# Reshaping a minibinder against a four-helix bundle

The target is a four-helix bundle protein from the bacterial candidate phyla, and the sequence used here may be just one domain of it. Its binding site spans several helices and a short, serine-rich loop, mixing aromatic side chains with many lysines.

Target sequence: MEKEQFSKEMCERTLKFGADAATACAKLPDKTEADILGEMIVRCASLAGASYRAACKSSSGKDFLSRLEETERLSNEAKHLMEVLQLAGLEKEGLFNELVKEAGAISQICGSAIKSTREKFTAYKDKNKKENLKAAV

Starting minibinder, 94 residues: SFLDKPRPFPQAVRYYIANGDNLDLKAQSKSERRSLLRMVKAEREEIEAYRDEVRRRRREEDDEEELEELEELEEEYEFFLFVLPELIEKIERA

Predicted starting complex, target first:
């Protein structure tokens, strides 16, 4: 397994999500509502991928979590906007069905990573507290 | 300046933290797990070297804002070094 394997798949996945969102939005009807929602969707989906790449390059745990939280928020926002599109009848033949699922999957992956990171940092801090107590005795 | 330079990126550590037990080490061949173990150990050496350099620069730094940033950076890389033995053990046990 190469050094870049761990993050490459997710970076490619979030890039593809942005591209697929843009492709789907290009098929929307020529209506003001669809134009507005399409622009917002493409922006959120694209920025989710950019934020994930920023998380992968983070130099601090605080920045890492902040970038994952941003990715999660943007993915949830894109999902919501796509669902608005669907409910408003602005898509044809379930054009956004798979994208809604993918946005939810990306959001869930980020949420799990945030939880895991916080748990391990708490364990780290608990170890340091115990070591400080031993030194004080 | 040192703080503006690219930092070692602990890809394996961040991926392990983010995925926890979701890493499917048993689906990989023995050769693939050995390669992964070598990569993780190399990453640990890079992280240790960087942490040591941060400590050295912290001892030389007089500016309060830079000292605080160096202290945060040191804590972050100590956290990575806290997590790495768990990952190595999981790879070795798989």
């Amino acid at each position: 397994m190469e050094k870049e394997q761990f993050s490459k798949e997710m970076c490619e996945r979030t890039l593809k999500f942005g591209a697929d969102a843009a492709t789907a939005c290009a098929k929307l009807p020529d209506k003001t509502e669809a134009d507005i929602l399409g622009e917002m969707i493409v922006r959120c989906a694209s920025l989710a991928g950019a934020s994930y790449r920023a998380a992968c390059k983070s130099s601090s745990g605080k920045d890492f979590l902040s970038r994952l939280e941003e990715t999660e928020r943007l993915s949830n926002e894109a999902k919501h906007l796509m669902e608005v599109l669907q409910l408003a009848g602005l898509e044809k033949e379930g054009l956004f069905n798979e994208l809604v699922k993918e946005a939810g999957a990306i959001s869930q992956i980020c949420g799990s990573a945030i939880k895991s990171t916080r748990e391990k940092f708490t364990a780290y801090k608990d170890k340091n507290k115990k070591e400080n107590l031993k030194a004080a005795v | 300046s040192f703080l503006d330079k690219p930092r070692p990126f602990p890809q394996a550590v961040r991926y392990y933290i983010a995925n926890g037990d979701n890493l499917d080490l048993k689906a990989q061949s023995k050769s693939e797990r050995r390669s992964l173990l070598r990569m993780v150990k190399a990453e640990r050496e890079e992280i240790e070297a960087y942490r040591d350099e941060v400590r050295r620069r912290r001892r030389e730094e007089d500016d309060e804002e830079e000292l605080e940033e160096l202290e945060e950076l040191e804590e972050e890389y100590e956290f990575f070094l806290f997590v790495l033995p768990e990952l190595i053990e999981k790879i070795e046990r798989a």

Every structure and outcome here is a computational prediction, and none comes from an experiment. Each round makes its substitutions in the binder, working from the best design so far.

## 1. Q11L, E78F and F82Q

In the binder's first helix, Q11 rests against target K3. In its third, E78 touches target Y124, and F82 lies against target A123, Y124 and K127. Is the Q11L, E78F and F82Q variant predicted to bind worse than the starting design?

Yes, far worse, and no reliable bound arrangement emerges. Losing the F82 ring may remove useful packing, but any of the three substitutions could contribute.

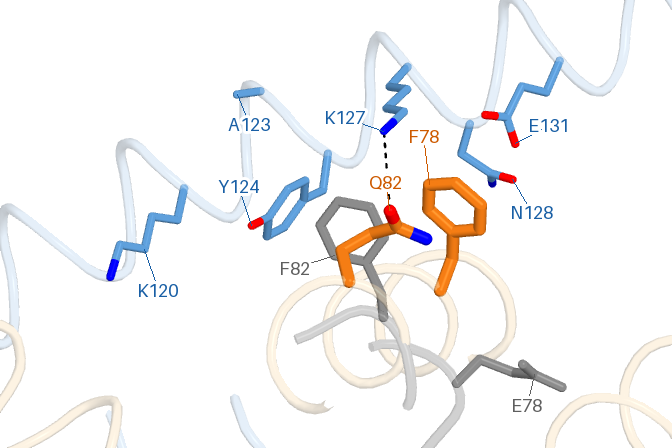
F82Q and E78F near target A123, Y124 and K127, with old side chains gray, new ones orange and target residues blue. The close-ups each come from a single predicted structure, whose polar contacts are dashed; the description keeps to bonds found in a majority of the models.

## 2. A18S, M39W and Y77E

Binder A18, in the first helix, grazes target A113, while M39, in the second, meets target K3 and F6. Binder Y77, in the third, has no lasting contact. Can you tell me whether A18S, M39W and Y77E together gain or lose affinity?

Neither: predicted affinity is about the same, so we keep the starting design. The serine brushes target F64 and A113, the tryptophan keeps target K3 but loses F6, and the glutamate finds no steady partner.

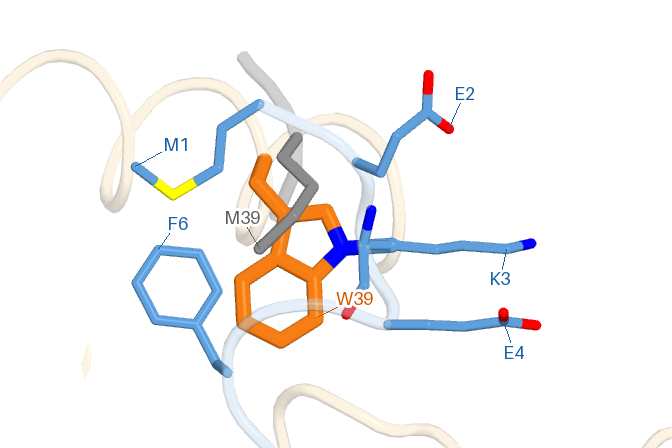
M39W beside target K3 and F6.

## 3. L23I, E76K and F79L

Binder L23 sits in a loop without a regular partner. In the third helix, E76 touches target S60 and hydrogen-bonds to the backbone of target G61, while F79 nestles among target K120, F121 and Y124. Do L23I, E76K and F79L make a stronger binder?

No, the prediction is a far weaker one, with no dependable placement. Reversing a charge near a lysine-rich surface and removing an aromatic ring are both plausible causes.

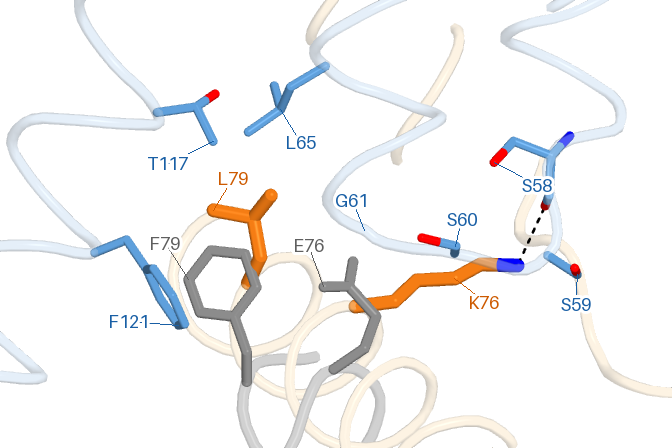
F79L and E76K near target S60, G61 and F121.

## 4. E75W

In the third helix, E75 leans on target Y124 and forms a salt bridge with target K125. What is your verdict on E75W: a help, a hindrance or neither?

A hindrance to predicted binding. Tryptophan touches target F121, Y124 and K125, but the wider contact apparently fails to repay the lost charge pair.

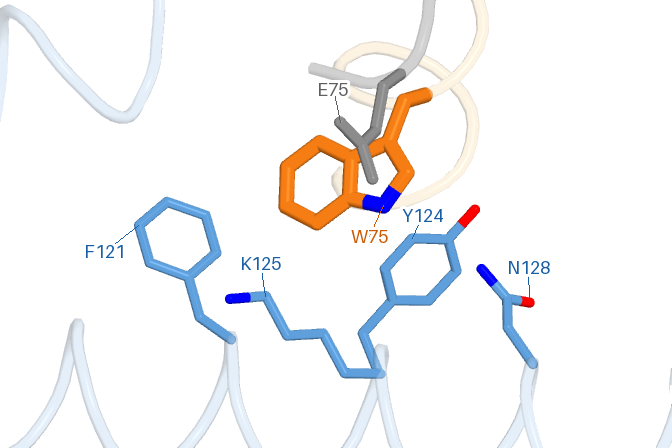
E75W beside target F121, Y124 and K125.

## 5. E76V

We return to binder E76, which meets target S60 and the G61 backbone. Is E76V alone worse at binding than the best design so far, still our starting sequence?

Yes, it is predicted to be worse, and its position on the target is uncertain. Valine's side chain cannot hydrogen-bond and is a poor helix former, either of which may matter.

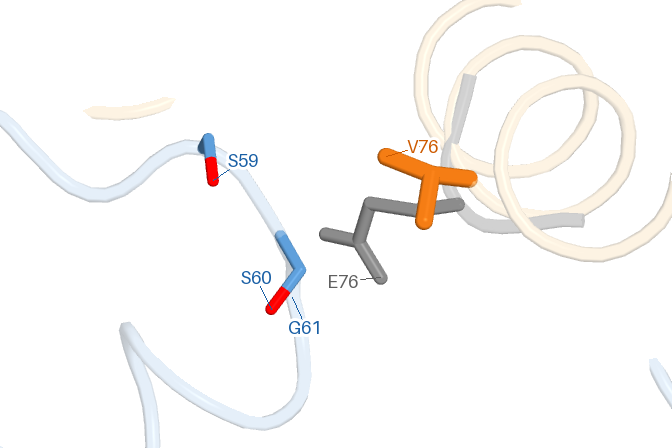
E76V near target S59, S60 and G61.

## 6. L23Y, L36K and F79L

Binder L23 has no steady partner, L36 in the second helix touches target F6, and F79 meets target K120, F121 and Y124. Does affinity rise or fall with L23Y, L36K and F79L?

Predicted affinity falls, and no trustworthy complex appears. Both losing variants with F79L cast suspicion on it, but it never comes alone, and a lysine beside target F6 could also be costly.

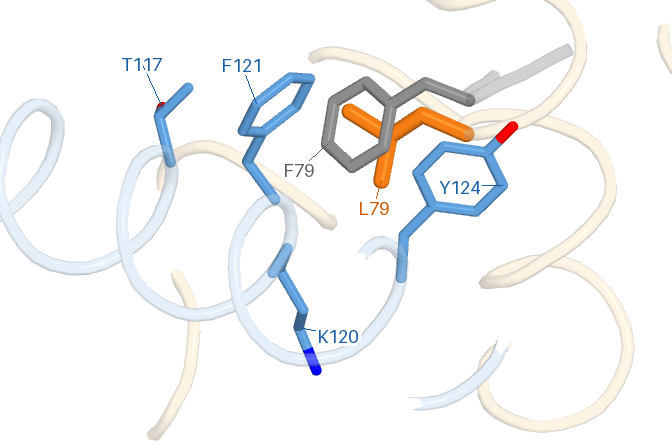
F79L among target T117, K120, F121 and Y124.

## 7. R57E

Binder R57, in the second helix, makes no sustained contact with the target. Is the R57E variant a stronger binder?

No, it is computed to be roughly equivalent and is set aside. Glutamate also lacks a partner, which probably explains why this charge reversal matters so little.

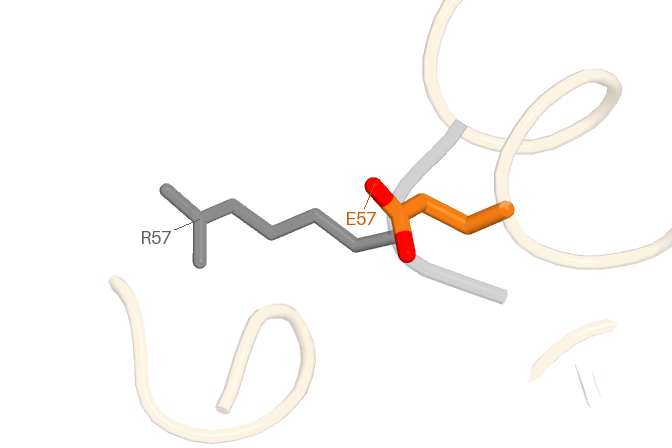
R57E, with no target residue close enough to be drawn.

## 8. E76M

Methionine offers a long, flexible, uncharged replacement for binder E76, the partner of target S60 and G61. Would you call E76M a help, a hindrance or neither?

A hindrance, according to the prediction, with no convincing bound position. Since valine and methionine both lose despite their different shapes, the carboxylate itself seems useful.

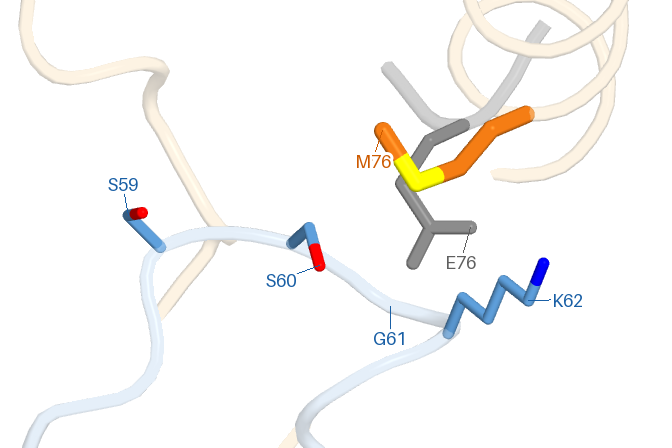
E76M near target S59, S60, G61 and K62.

## 9. Y16K

In the first helix, Y16 lies against target K120. Does the Y16K variant bind worse than the best design so far?

Yes, modelled binding is worse, and the binder cannot be placed with confidence. Two neighbouring lysines may repel each other, or the tyrosine may support the binder's own fold.

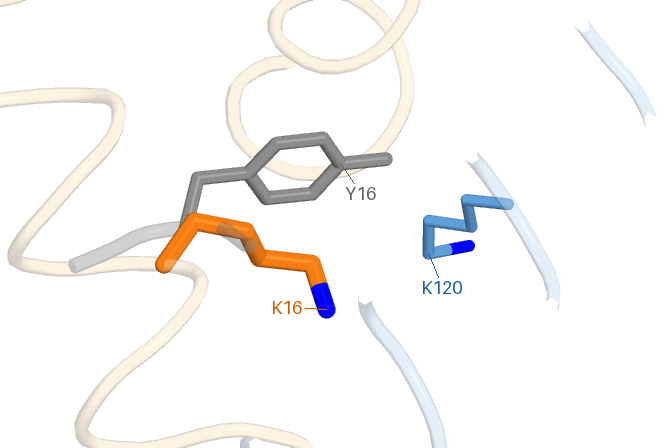
Y16K beside target K120.

## 10. E46D

Binder E46, in the second helix, has no persistent target contact. Does shortening it with E46D gain or lose affinity?

Neither, as expected affinity hardly moves. Aspartate keeps the charge and likewise stays unengaged, and we continue with the starting design.

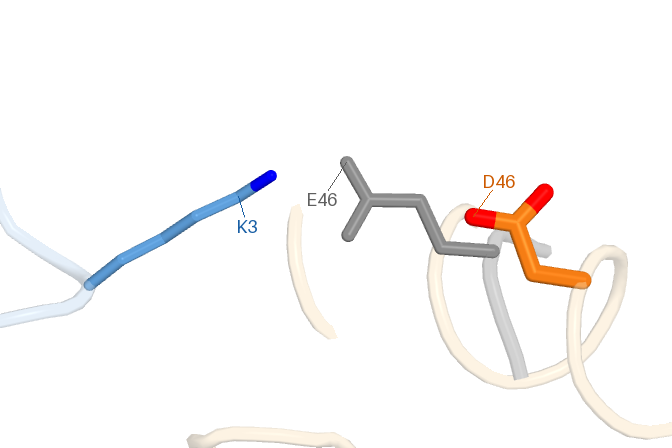
E46D with target K3.

## 11. F9T, I17L and F80W

Binder F9, in a loop, skims target S58. I17, in the first helix, touches target T117, and F80, in the binder's third helix, has no stable partner. Do F9T, I17L and F80W give a stronger binder?

Yes, it is predicted to be stronger, and all three carry forward. The threonine makes no steady contact, but the leucine reaches target F64, T117 and K120. The tryptophan lies along target S59, S60 and G61 and hydrogen-bonds to the S59 backbone, as a phenylalanine side chain cannot. Both sets of contacts may help, though we cannot divide the credit.

Elsewhere, binder M39 trades target K3 for M1, and binder F79 reaches target G61. Binder Y16 leaves target K120, and binder E76 loses its hydrogen bond, suggesting that this bond is only part of the glutamate's value.

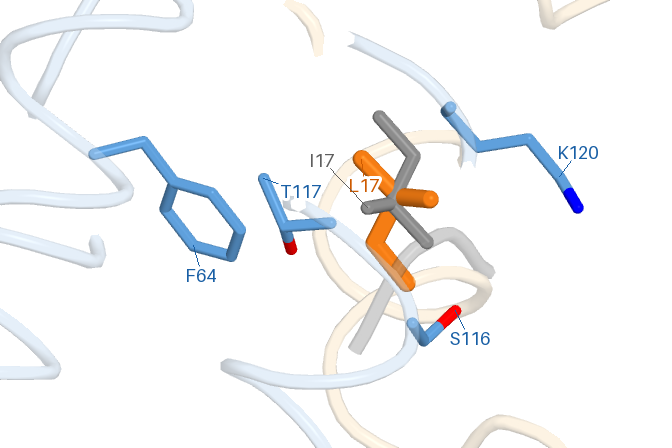
I17L among target F64, S116, T117 and K120.

## 12. M39L

Binder M39 now rests on target M1 and F6. What is your verdict on M39L: does it help or hinder binding?

Neither, really, in the prediction, so methionine stays. Leucine touches target M1 and E2, and binder Y77 picks up target S59, perhaps an even trade.

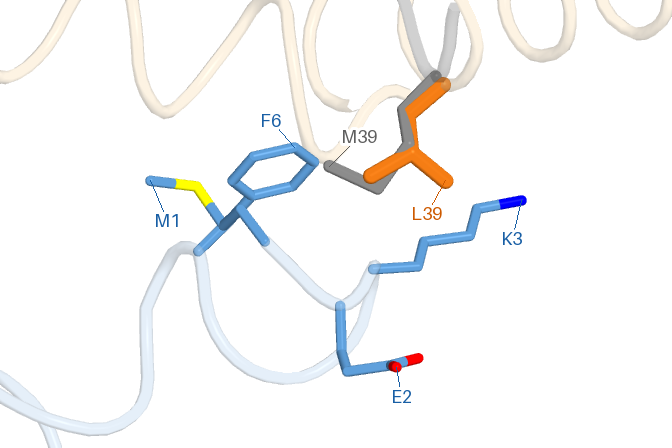
M39L near target M1, E2, K3 and F6.

## 13. R14L

In the first helix, R14 hydrogen-bonds to the backbones of target A55, C56 and S58 and presses against target C56, K57 and F64. Is R14L worse at binding than the best design so far?

No, it is predicted to be better, and we keep it. Leucine gives up the hydrogen bonds but retains the packing. Binder Y16 regains target K120 and binder A18 meets target F64, while binder W80 loses target S59 and binder F79 loses target G61. Burying arginine's charge near target K57 may cost more than its hydrogen bonds return.

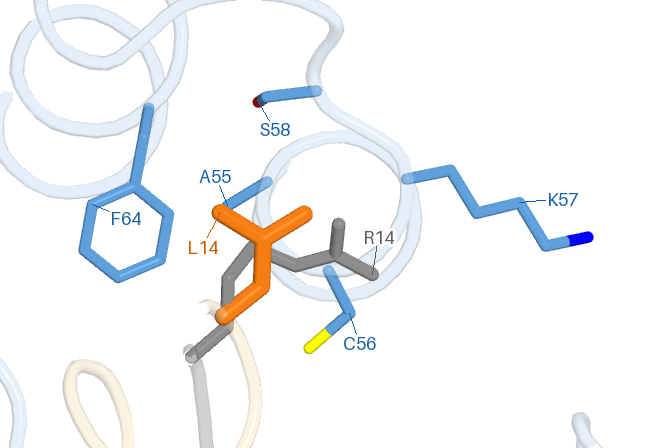
R14L beside target A55, C56, K57, S58 and F64.

## 14. L14M, A18F and E86W

Binder L14 contacts target C56, K57 and F64, and binder A18 contacts target Y52 and F64. In the third helix, E86 forms a salt bridge with target K120. Do L14M, A18F and E86W gain or lose affinity?

They lose predicted affinity and are dropped. The methionine meets target C56, S58 and F64, the phenylalanine reaches target Y52, L68, I109 and A113, and the tryptophan rests on target K120. The broken salt bridge or crowding at binder position 18 could outweigh the added contacts.

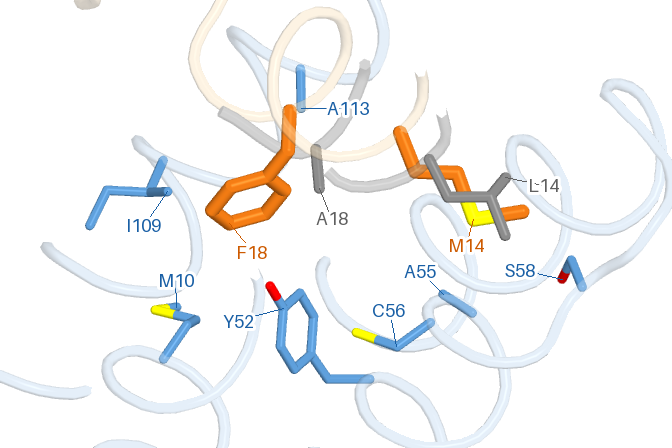
A18F and L14M near target Y52, C56, S58, I109 and A113.

## 15. W80F

Binder W80 now covers target S60 and G61. Does restoring phenylalanine with W80F make a stronger binder?

No, the two are predicted to be about equivalent, and tryptophan stays. Phenylalanine touches target S59 and S60, and binder P10 also reaches that S59. Either ring appears to serve in this setting.

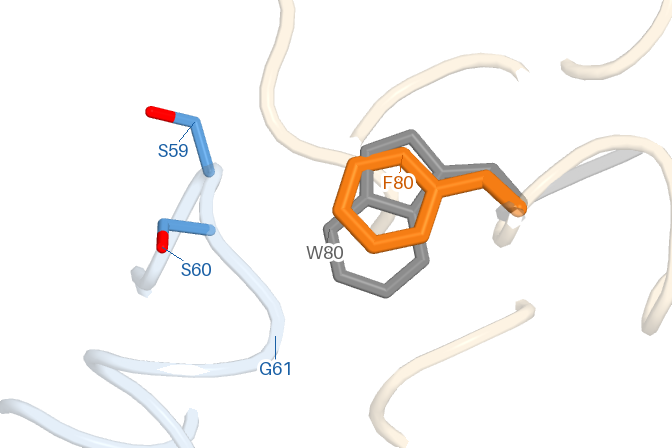
W80F beside target S59, S60 and G61.

## 16. Y15A

In the first helix, Y15 sits against target F6. Could you give me your verdict on Y15A: a help, a hindrance or neither?

A help to predicted binding, and it is kept. Alanine touches both F6 and S7 of the target. The backbone of binder A18 gains a hydrogen bond to target Y52, binder L23 reaches target F6, and binder M39 regains target K3, although binder Y16 and V83 leave target K120. Removing the bulky ring plausibly lets the first helix settle closer.

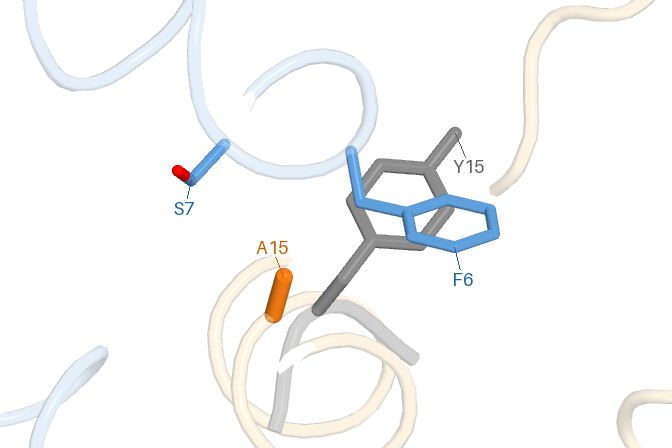
Y15A beside target F6 and S7.

## What this target wants from a binder

The best design overall carries F9T, R14L, Y15A, I17L and F80W. It is predicted to bind far better than the start, with a confidently modelled interface.

Final sequence: SFLDKPRPTPQAVLAYLANGDNLDLKAQSKSERRSLLRMVKAEREEIEAYRDEVRRRRREEDDEEELEELEELEEEYEFWLFVLPELIEKIERA

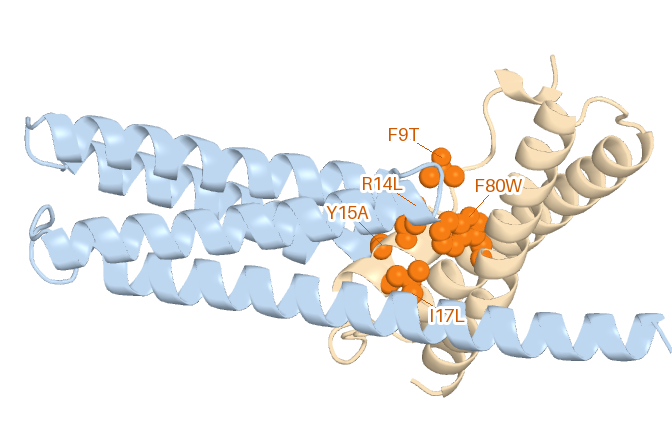
The final complex, with the target pale blue, the binder pale orange and side chains that differ from the start as orange spheres.

In the binder's first helix, the predictions favor compact nonpolar side chains: leucine at 14 against target C56, K57 and F64, and alanine at 15 against target F6 and S7. Leucine at 17 and alanine at 18 also meet target F64, though neither position is tested alone. Binder L23, L36, M39 and V40 gather around target F6, with some latitude at 39.

In the third helix, they favor glutamate at 75 for target K125 and at 76 for target S60 and G61, with either tryptophan or phenylalanine at 80. Combined substitutions suggest, less firmly, keeping binder F79 and F82 around target Y124, and binder E86 paired with target K120.

The predictions discourage trading those glutamates for hydrophobic residues, putting lysine at binder position 16, and adding bulk merely to touch more of the target.